Shaping a nanobody against an HPt domain-containing protein

The target, an HPt domain-containing protein from Flavobacteriaceae (possibly a single domain of it): METPNLKVIQQYAQGDAETEKILLDIVIEEFPEEKENYYLHLEAKDSKKTQEAVHKIKHKISILGLEKSYEIANTYEANLLENNFDLQNEFHQILENITSFIASL

The starting nanobody: QVQLQESGGGLVQAGGSLRLSCAASGTTKKPRSMGWYRQAPGKEREFVATINLAGSTAYADSVKGRFTISRDNAKNTVYLQMNSLKPEDTAVYYCAVKLNYRSEDIYWGQGTQVTVSS

Backbone model:
Amino acid sequence: METPNLKVIQQYAQGDAETEKILLDIVIEEFPEEKENYYLHLEAKDSKKTQEAVHKIKHKISILGLEKSYEIANTYEANLLENNFDLQNEFHQILENITSFIASL
Amino acid sequence: QVQLQESGGGLVQAGGSLRLSCAASGTTKKPRSMGWYRQAPGKEREFVATINLAGSTAYADSVKGRFTISRDNAKNTVYLQMNSLKPEDTAVYYCAVKLNYRSEDIYWGQGTQVTVSS
């Protein structure tokens, strides 16, 4: 199982601990709302708005160093553009992994 | 155990309005998602509207512009204002509540009949 990490955030912060905390706090603040918005549109089966929500969440997947999960999200996003929900369960596991990581901080 | 109490259904003339409500009890947690589904005779249950804890909403295309969903987080109650009703809106309307986003935690109401006469 791919594990979230802070390596990308640390690179952006250029070794500054205060900047690192600010970037991490932004992820912690924004990700839960982005997850809620994703489920809102998924429940409606609005594949276009679901794809847009996945696109936003991909930024959090990337900044948390989740390379394999990013590729899954890319494929899921492409599926949604074709009104195809394949990889939904895999994407939801990614959301759970991030949720658990944030709770552990 | 979460209990759902639906009200507000009934018989109405086409072009009329009804307001459905559904109160969730048996939990102190505020539901992350509350919504409405409907099922007409001989058809599958279909999505109508949903609202999340932050107040963001989504609607089925067939009801956009006519139905408005809202919630009162203090009362754990969801409402569906249904305007410009059509005979095609005739169905049993079900309240659906999720305390979190894991699918096994969906709670359903018993349903309330809405009948729209022409």
């Amino acid at each position: 199982m791919e594990t979230p990490n802070l390596k990308v955030i640390q690179q952006y912060a250029q070794g500054d601990a205060e900047t690192e905390k600010i970037l991490l706090d932004i992820v912690i603040e924004e990700f839960p709302e982005e997850k809620e918005n994703y489920y809102l549109h998924l429940e409606a089966k609005d594949s276009k708005k679901t794809q847009e929500a996945v696109h936003k969440i991909k930024h959090k997947i990337s900044i948390l160093g989740l390379e394999k999960s990013y590729e899954i999200a890319n494929t899921y996003e492409a599926n949604l553009l074709e009104n195809n929900f394949d990889l939904q369960n895999e994407f939801h596991q990614i959301l759970e992994n991030i949720t658990s990581f944030i709770a552990s901080l | 155990q979460v209990q759902l109490q639906e009200s507000g259904g009934g018989l109405v003339q086409a072009g009329g309005s009804l307001r459905l409500s559904c109160a969730a009890s048996g939990t102190t947690k505020k539901p992350r998602s509350m919504g409405w589904y409907r099922q007409a005779p001989g058809k599958e249950r279909e999505f109508v509207a949903t609202i999340n804890l932050a107040g963001s909403t989504a609607y089925a295309d067939s009801v956009k512009g006519r139905f408005t969903i809202s919630r009162d987080n203090a009362k754990n109650t969801v409402y569906l204002q249904m305007n410009s009703l059509k005979p095609e809106d005739t169905a049993v309307y079900y309240c659906a509540v999720k305390l979190n986003y894991r699918s096994e935690d969906i709670y359903w109401g018993q349903g309330t009949q809405v009948t729209v006469s022409s």

The site is a helical surface where the target's Leu40 lies between two acidic residues, Glu36 and Glu43. The binder's CDR2 loop covers Leu40, while its CDR1 and CDR3 loops reach Glu36. Binder residues Ser33, Tyr37 and Thr50 hydrogen-bond to the target's Glu43.

All structures and binding outcomes here are computed predictions, untested by experiment. Residues are numbered sequentially along each chain, without an antibody scheme. Each candidate is made from the template, meaning the best design so far, and every mutation is in the binder.

1. Q: Ser56 in CDR2 grazes the target's Leu40. Will the target be bound less tightly with isoleucine in place of Ser56? A: Yes, far less tightly in the prediction. No reliable pose emerges, so the contacts cannot say why. A branched, greasy side chain may suit this edge of the interface less than a small polar one.

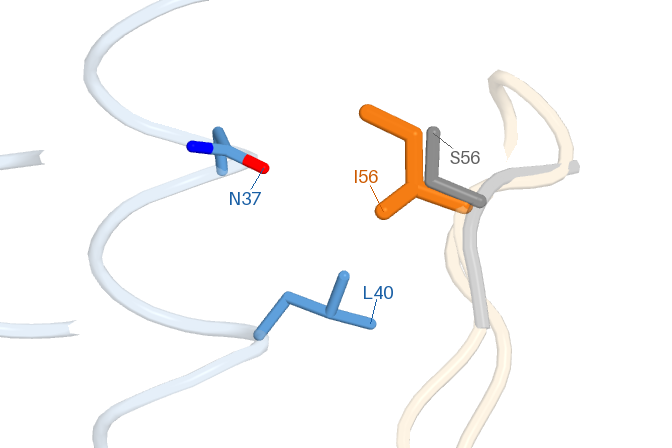
Isoleucine in place of Ser56, laid onto the template's pose near target Asn37 and Leu40, with the old side chain gray, the new one orange and target residues blue. Here and below, any dashes link polar atoms that lie close in one sampled model; the description keeps to bonds found in a majority of the models.

2. Q: Leu53 in CDR2 makes no lasting contact with the target. Does glycine in place of Leu53 sacrifice binding strength? A: Yes, much of the predicted strength is lost, and the binder's placement becomes uncertain. Glycine frees the backbone, which may loosen a loop that needs to hold its shape.

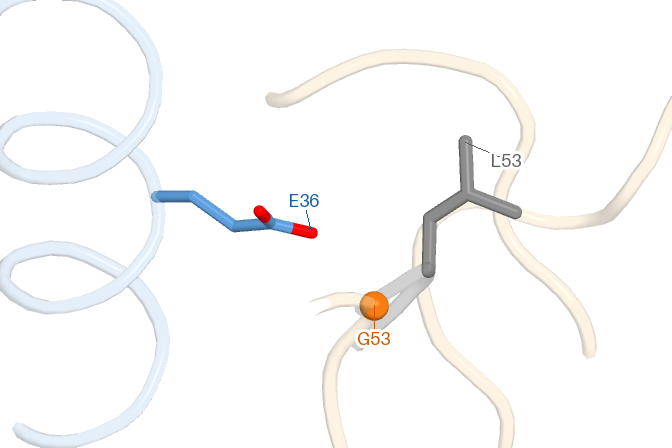
Glycine in place of Leu53, with target Glu36.

3. Q: Ile51 in CDR2 only brushes the target's Leu40. With glutamate in place of Ile51, would the binder hold on more firmly? A: No, it is expected to hold far less firmly, with no dependable pose. This position usually faces a nanobody's core, where a charge could disturb the support for CDR2.

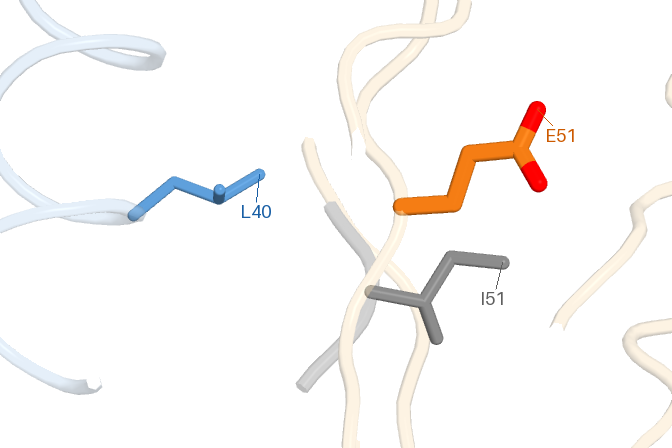
Glutamate in place of Ile51, with target Leu40.

4. Q: This candidate has glycine in place of Ile51, aspartate in place of Asn52, glutamate in place of Thr57 and phenylalanine in place of Tyr101. Asn52 rests on the target's Leu40, which Ile51 and Thr57 skim, while Tyr101 in CDR3 lies against target Glu36 and Tyr39. Will binding be less tight? A: Yes, the modelled binding is far weaker and the pose unresolved. Adding acids near an acidic surface is one plausible cause.

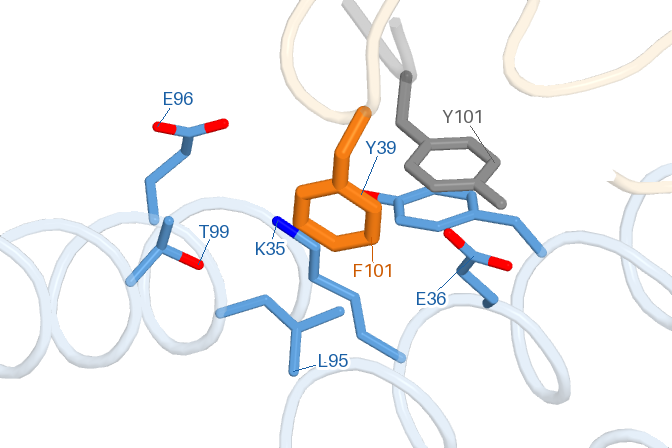
Phenylalanine in place of Tyr101, laid onto the template's pose, with target Lys35, Glu36, Tyr39, Leu95, Glu96 and Thr99.

5. Q: Ser56 lightly touches the target's Leu40, and Tyr101 leans on target Glu36 and Tyr39. Is strength sacrificed with alanine in place of Ser56 and methionine in place of Tyr101? A: Yes, predicted strength falls sharply, and no convincing complex forms. Losing the flat aromatic ring may cost packing, though neither mutation is tested alone.

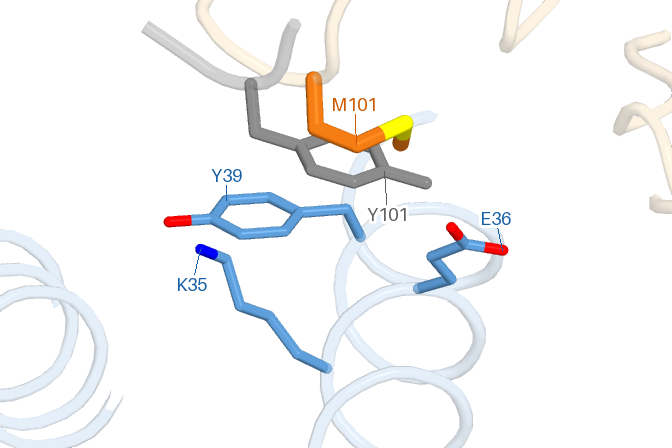
Methionine in place of Tyr101, with target Lys35, Glu36 and Tyr39.

6. Q: Take leucine in place of Ile51, glutamine in place of Asn52, alanine in place of Ser56 and phenylalanine in place of Tyr101. The original CDR2 residues meet the target's Leu40, Asn52 most closely, and the tyrosine meets target Glu36 and Tyr39. Would the grip be firmer? A: No, the computed grip is far weaker, with no settled pose. Even conservative swaps may add up to a poor fit.

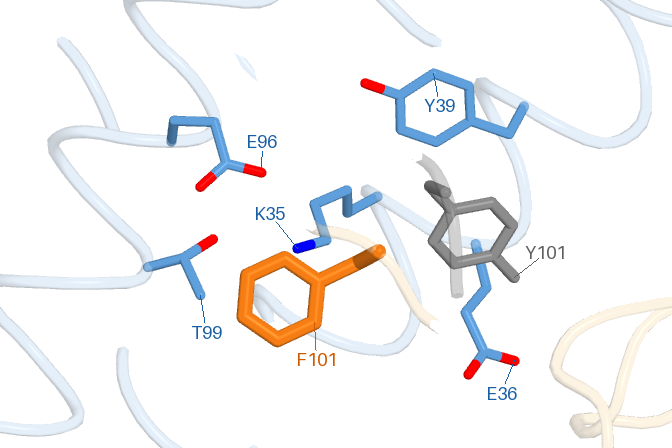
Phenylalanine in place of Tyr101, overlaid on the template's pose, with target Lys35, Glu36, Tyr39, Glu96 and Thr99.

7. Q: Ala58 in CDR2 sits against the target's Leu40, which Ile51 just reaches. Will the target be held less tightly with leucine in place of Ile51 and threonine in place of Ala58? A: Yes, predicted binding is far looser, and the binder cannot be placed reliably. Threonine may crowd a space that fits alanine, or leucine may shift the loop's base.

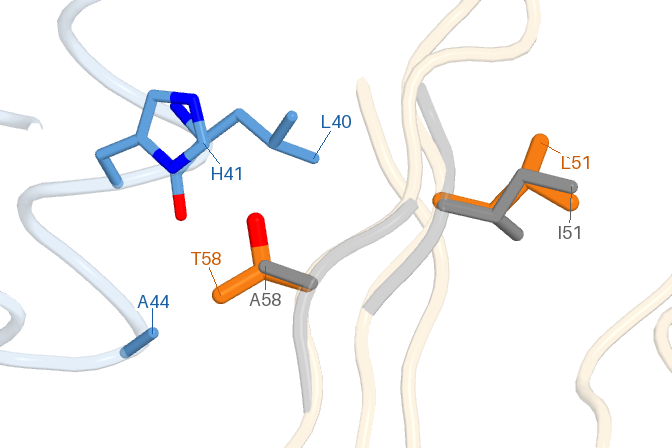
Threonine in place of Ala58 and leucine in place of Ile51, laid onto the template's pose, with target Leu40, His41 and Ala44.

8. Q: Leu53 has no regular partner, whereas Tyr101 presses on the target's Glu36 and Tyr39. Do arginine in place of Leu53 and serine in place of Tyr101 cost binding strength? A: Yes, a great deal in the prediction, which yields no clear pose. A positive charge might suit this acidic surface, but little serine probably cannot fill the ring's space.

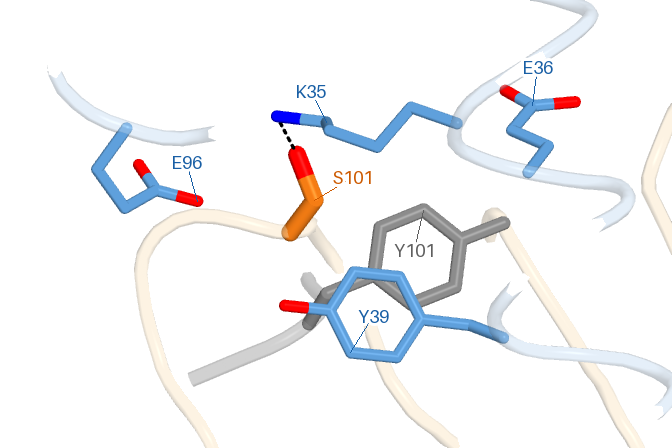
Serine in place of Tyr101, with target Lys35, Glu36, Tyr39 and Glu96.

9. Q: Here we have proline in place of Ser33, glutamate in place of Ser56, valine in place of Thr57 and phenylalanine in place of Tyr101. Ser33 in CDR1 hydrogen-bonds to target Glu43, Ser56 and Thr57 graze target Leu40, and Tyr101 covers target Glu36 and Tyr39. Would the binder hold more firmly? A: No, far less firmly as modelled, and its position is uncertain. Proline removes a hydroxyl and constrains the backbone, one possible cause among several.

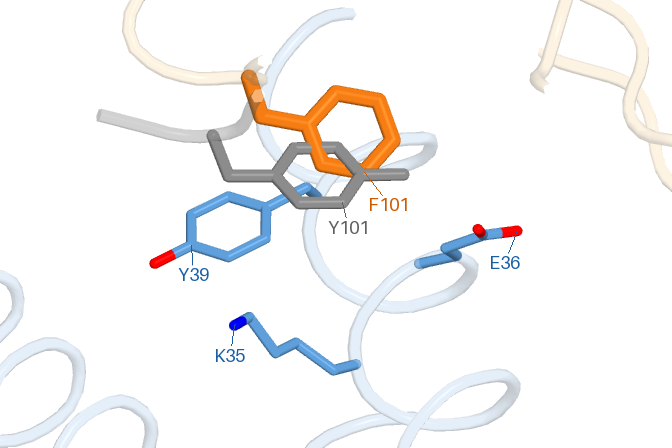
Phenylalanine in place of Tyr101, with target Lys35, Glu36 and Tyr39.

10. Q: CDR2 receives valine in place of Thr50, methionine in place of Ile51, arginine in place of Leu53 and phenylalanine in place of Thr57. Thr50 contacts target Leu40 and hydrogen-bonds to target Glu43, while the others at most brush Leu40. Will binding loosen? A: Yes, it is predicted to loosen greatly, leaving no trustworthy pose. Valine has threonine's shape but cannot make its hydrogen bond, which may contribute.

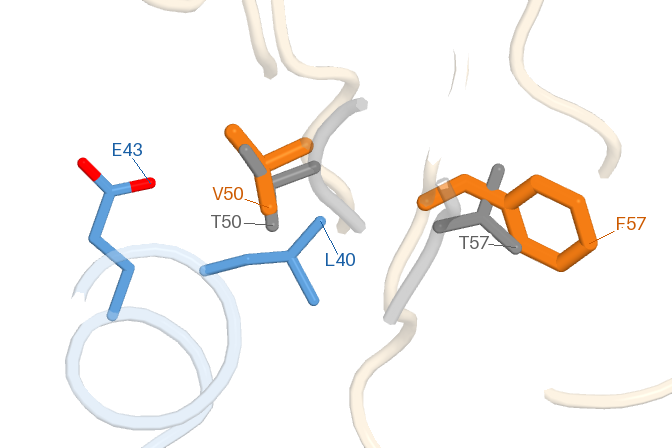
Valine in place of Thr50 and phenylalanine in place of Thr57, with target Leu40 and Glu43.

11. Q: This candidate combines arginine in place of Leu53 and asparagine in place of Ser56 with, in CDR3, arginine in place of Lys98 and leucine in place of Ile106. Ser56 skims target Leu40, Lys98 skims target Glu43, and the others lack stable contacts. Is strength sacrificed? A: Yes, predicted strength drops, so the starting design remains the template. Without a reliable pose, the contacts offer no explanation.

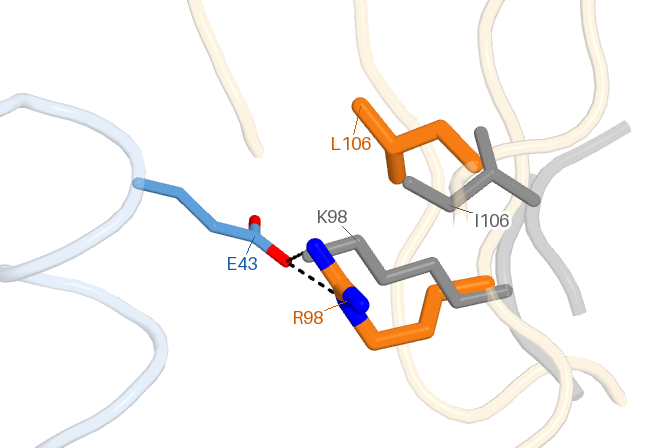
Arginine in place of Lys98 and leucine in place of Ile106, with target Glu43.

12. Q: Now asparagine in place of Ser56 and arginine in place of Lys98 come with isoleucine in place of Leu53 and valine in place of Ser103 in CDR3. Of the old residues, only Ser56 and Lys98 reach the target, grazing its Leu40 and Glu43 respectively. Would the hold be firmer? A: Yes, it is predicted to be firmer, and this becomes the template. Arg98 forms a salt bridge with target Glu43. Ile53 brushes target Glu36, Asn56 brushes target Glu33 and Leu40, and Val103 finds no steady partner. The bridge is an appealing explanation, but candidate 11 also carries Arg98 and Asn56, so the accompanying mutations appear to matter.

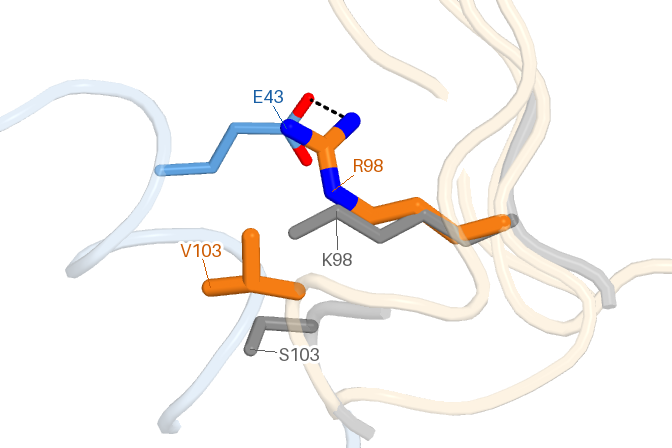
Arginine in place of Lys98 and valine in place of Ser103, with target Glu43.

13. Q: Consider arginine in place of Ser33, leucine in place of Ile53, leucine in place of Ala54 and valine in place of Tyr101. The first three positions lightly touch target Glu43, Glu36 and Glu33 respectively. Tyr101 rests on target Tyr39 and Glu36, hydrogen-bonding to the latter. Will binding be less tight? A: Yes, far less tight by prediction, with no credible pose. Valine loses both ring and hydroxyl, and arginine may be too bulky for position 33.

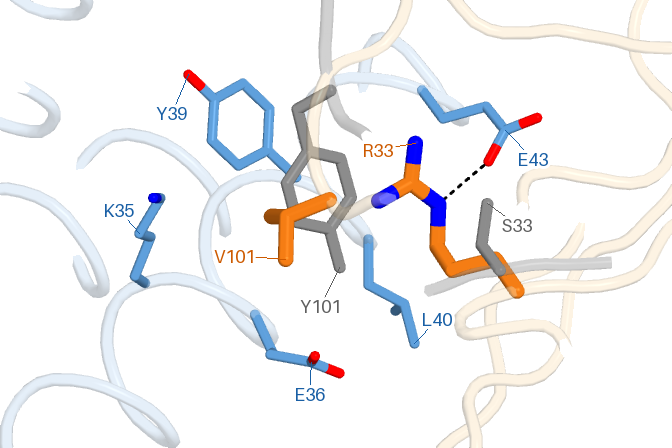
Valine in place of Tyr101 and arginine in place of Ser33, with target Lys35, Glu36, Tyr39, Leu40 and Glu43.

14. Q: The mutations are lysine in place of Ser33, glutamate in place of Thr50, alanine in place of Asn52 and phenylalanine in place of Tyr101. Ser33 grazes target Glu43 and Thr50 hydrogen-bonds to it, while Asn52 covers target Leu40 and Tyr101 bonds to target Glu36. Do they sacrifice strength? A: Yes, the computed loss is large and the pose undetermined. Glutamate at position 50 could repel the target's Glu43, although its effect is not isolated.

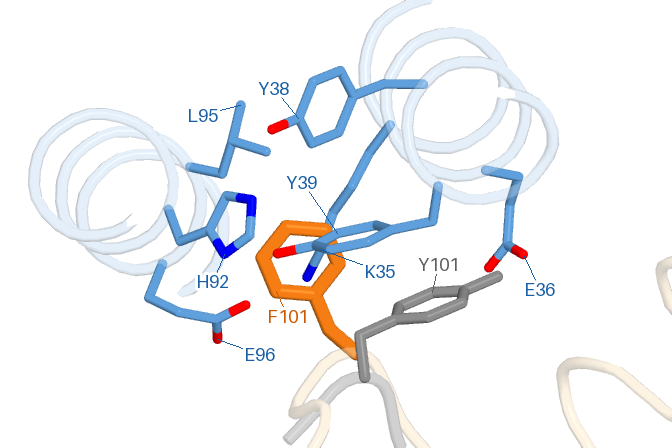
Phenylalanine in place of Tyr101, overlaid on the template's pose, with target residues including Lys35, Glu36, Tyr39 and His92.

15. Q: Ala54 in CDR2 just reaches the target's Glu33. With phenylalanine in place of Ala54, would the binder hold on more firmly? A: Yes, far more firmly in the prediction, and the mutation joins the template. The ring lies across target Pro32, Glu33 and Glu36. The binder's Asn52 and Asn56 also gain hydrogen bonds to target Asn37, with Asn56 nestling against it. Proline and the carbon stems of glutamates offer nonpolar surface, and covering it probably steadies the whole loop.

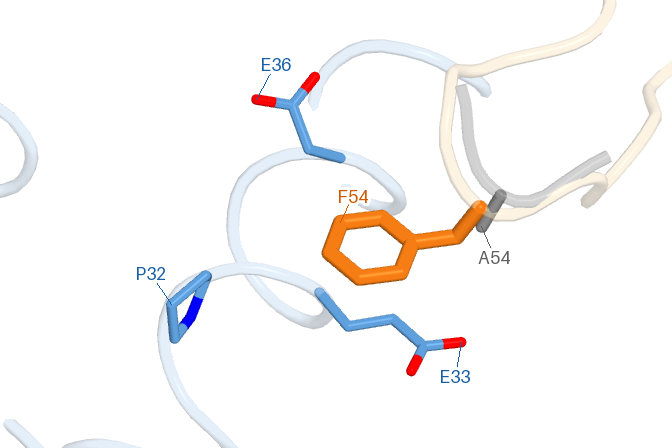
Phenylalanine in place of Ala54, with target Pro32, Glu33 and Glu36.

16. Q: Thr57 skims the target's Leu40, and Asn100 in CDR3 has no lasting contact. Will the target be bound less tightly with alanine in place of Thr57 and threonine in place of Asn100? A: No, more tightly as modelled, and both mutations carry forward. Their own contacts are unchanged, but the binder rearranges around target Glu43. Arg32 gains a salt bridge and Ser33 a hydrogen bond, while Tyr37 loses its bond and Phe47 and Thr50 lose their packing there. The benefit seems indirect and cannot be assigned to either mutation.

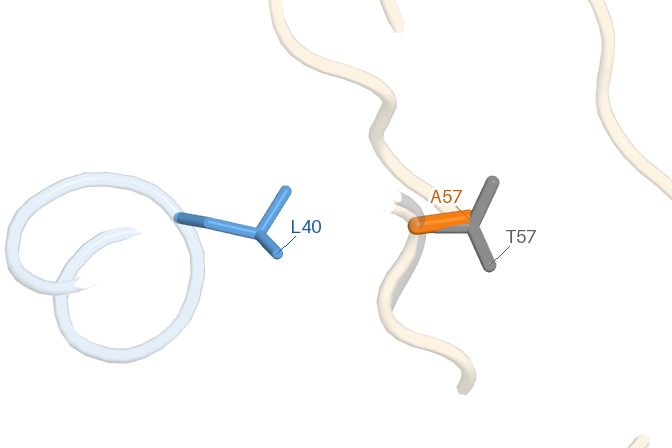
Alanine in place of Thr57, with target Leu40.

17. Q: Asn52 hydrogen-bonds to the target's Asn37 and Glu36 backbone, and Asn56 to target Glu33 and Asn37. Do tyrosine in place of Asn52 and glutamine in place of Asn56 sacrifice strength? A: Yes, expected strength falls steeply, and no reliable pose remains. The short amides probably fit a spacing that a bulky ring or a longer amide upsets.

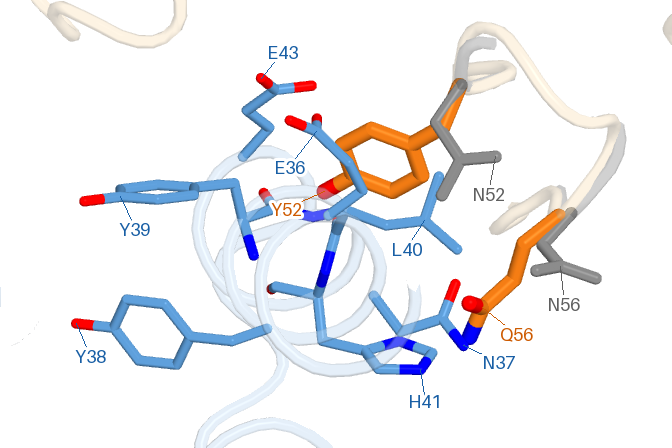
Tyrosine in place of Asn52 and glutamine in place of Asn56, laid onto the template's pose, with target residues including Glu36, Asn37 and Leu40.

18. Q: Phe54 covers the target's Pro32, Glu33 and Glu36, and Ala57 brushes target Leu40. With tyrosine in place of Phe54 and proline in place of Ala57, would the grip be firmer? A: No, the predicted grip is weaker. Both positions keep their contacts, but Arg32 loses its bridge to target Glu43 and Asn56 its packing against target Asn37. The binder's Tyr37 regains its bond to Glu43, and Thr50 its packing. Proline's rigidity or the added hydroxyl may nudge the loop.

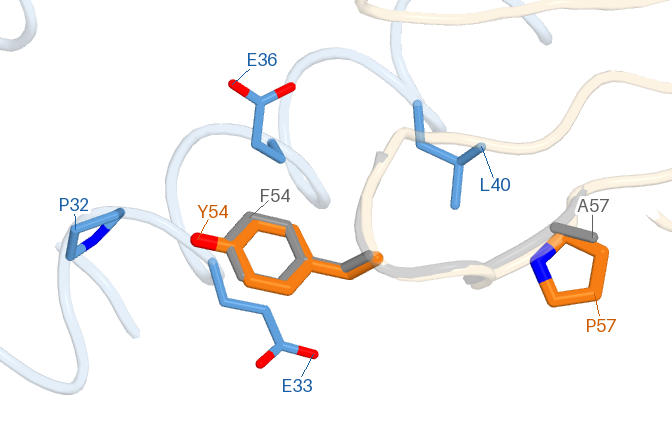
Tyrosine in place of Phe54 and proline in place of Ala57, with target Pro32, Glu33, Glu36 and Leu40.

19. Q: Ile51 still only grazes the target's Leu40. Will binding be less tight with methionine in place of Ile51? A: Yes, less tight by prediction. Methionine keeps the light touch, but Arg32 and Ser33 lose their bonds to target Glu43, while binder Tyr37 bonds to it and Thr50 settles against it. Isoleucine's branched shape may brace the loop better than a flexible chain does.

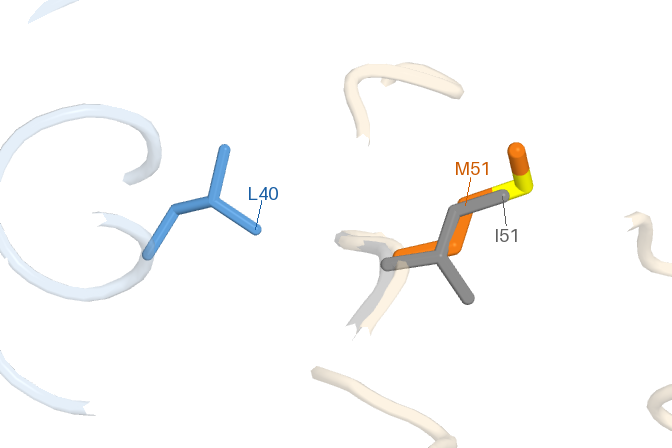
Methionine in place of Ile51, with target Leu40.

The best design is candidate 16, which carries Ile53, Phe54, Asn56, Ala57, Arg98, Thr100 and Val103. Its interface is confidently modelled, and its predicted binding is far stronger than the starting nanobody's.

Its sequence: QVQLQESGGGLVQAGGSLRLSCAASGTTKKPRSMGWYRQAPGKEREFVATINIFGNAAYADSVKGRFTISRDNAKNTVYLQMNSLKPEDTAVYYCAVRLTYRVEDIYWGQGTQVTVSS

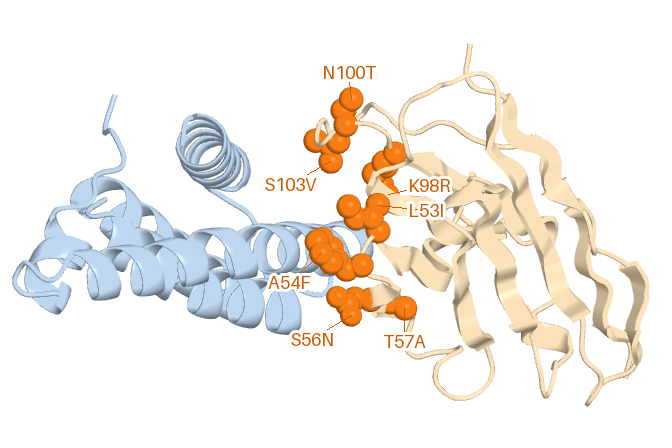
The whole final complex, with the target pale blue, the binder pale orange and side chains that differ from the start as orange spheres.

The predictions favor a binder that meets the target's glutamates with positive charges and hydroxyls. Arg32 bridges to target Glu36 and Glu43, Arg98 also pairs with Glu43, and Ser33 and Thr50 hydrogen-bond to it. Compact side chains at binder positions 50, 52 and 58 cover target Leu40, while framework Phe47 rests on target Ala44. The short amides of Asn52 and Asn56 engage target Asn37.

They also favor aromatic rings around the target's Glu36. Phe54, over target Pro32 and Glu33, is the only gain traced to a single mutation. Tyr101 lies against target Lys35, Glu36, Tyr39 and His92, and every candidate replacing it fares far worse, though always with other mutations present.

The clearest things to avoid, on these predictions, are glutamate or methionine at binder position 51, glycine at 53 and isoleucine at 56. New acids in CDR2 and larger residues at 52 also look unfavorable, mostly on evidence from combined mutations. Residues that hardly reach the target still deserve care, since they may hold the contacting loops in shape.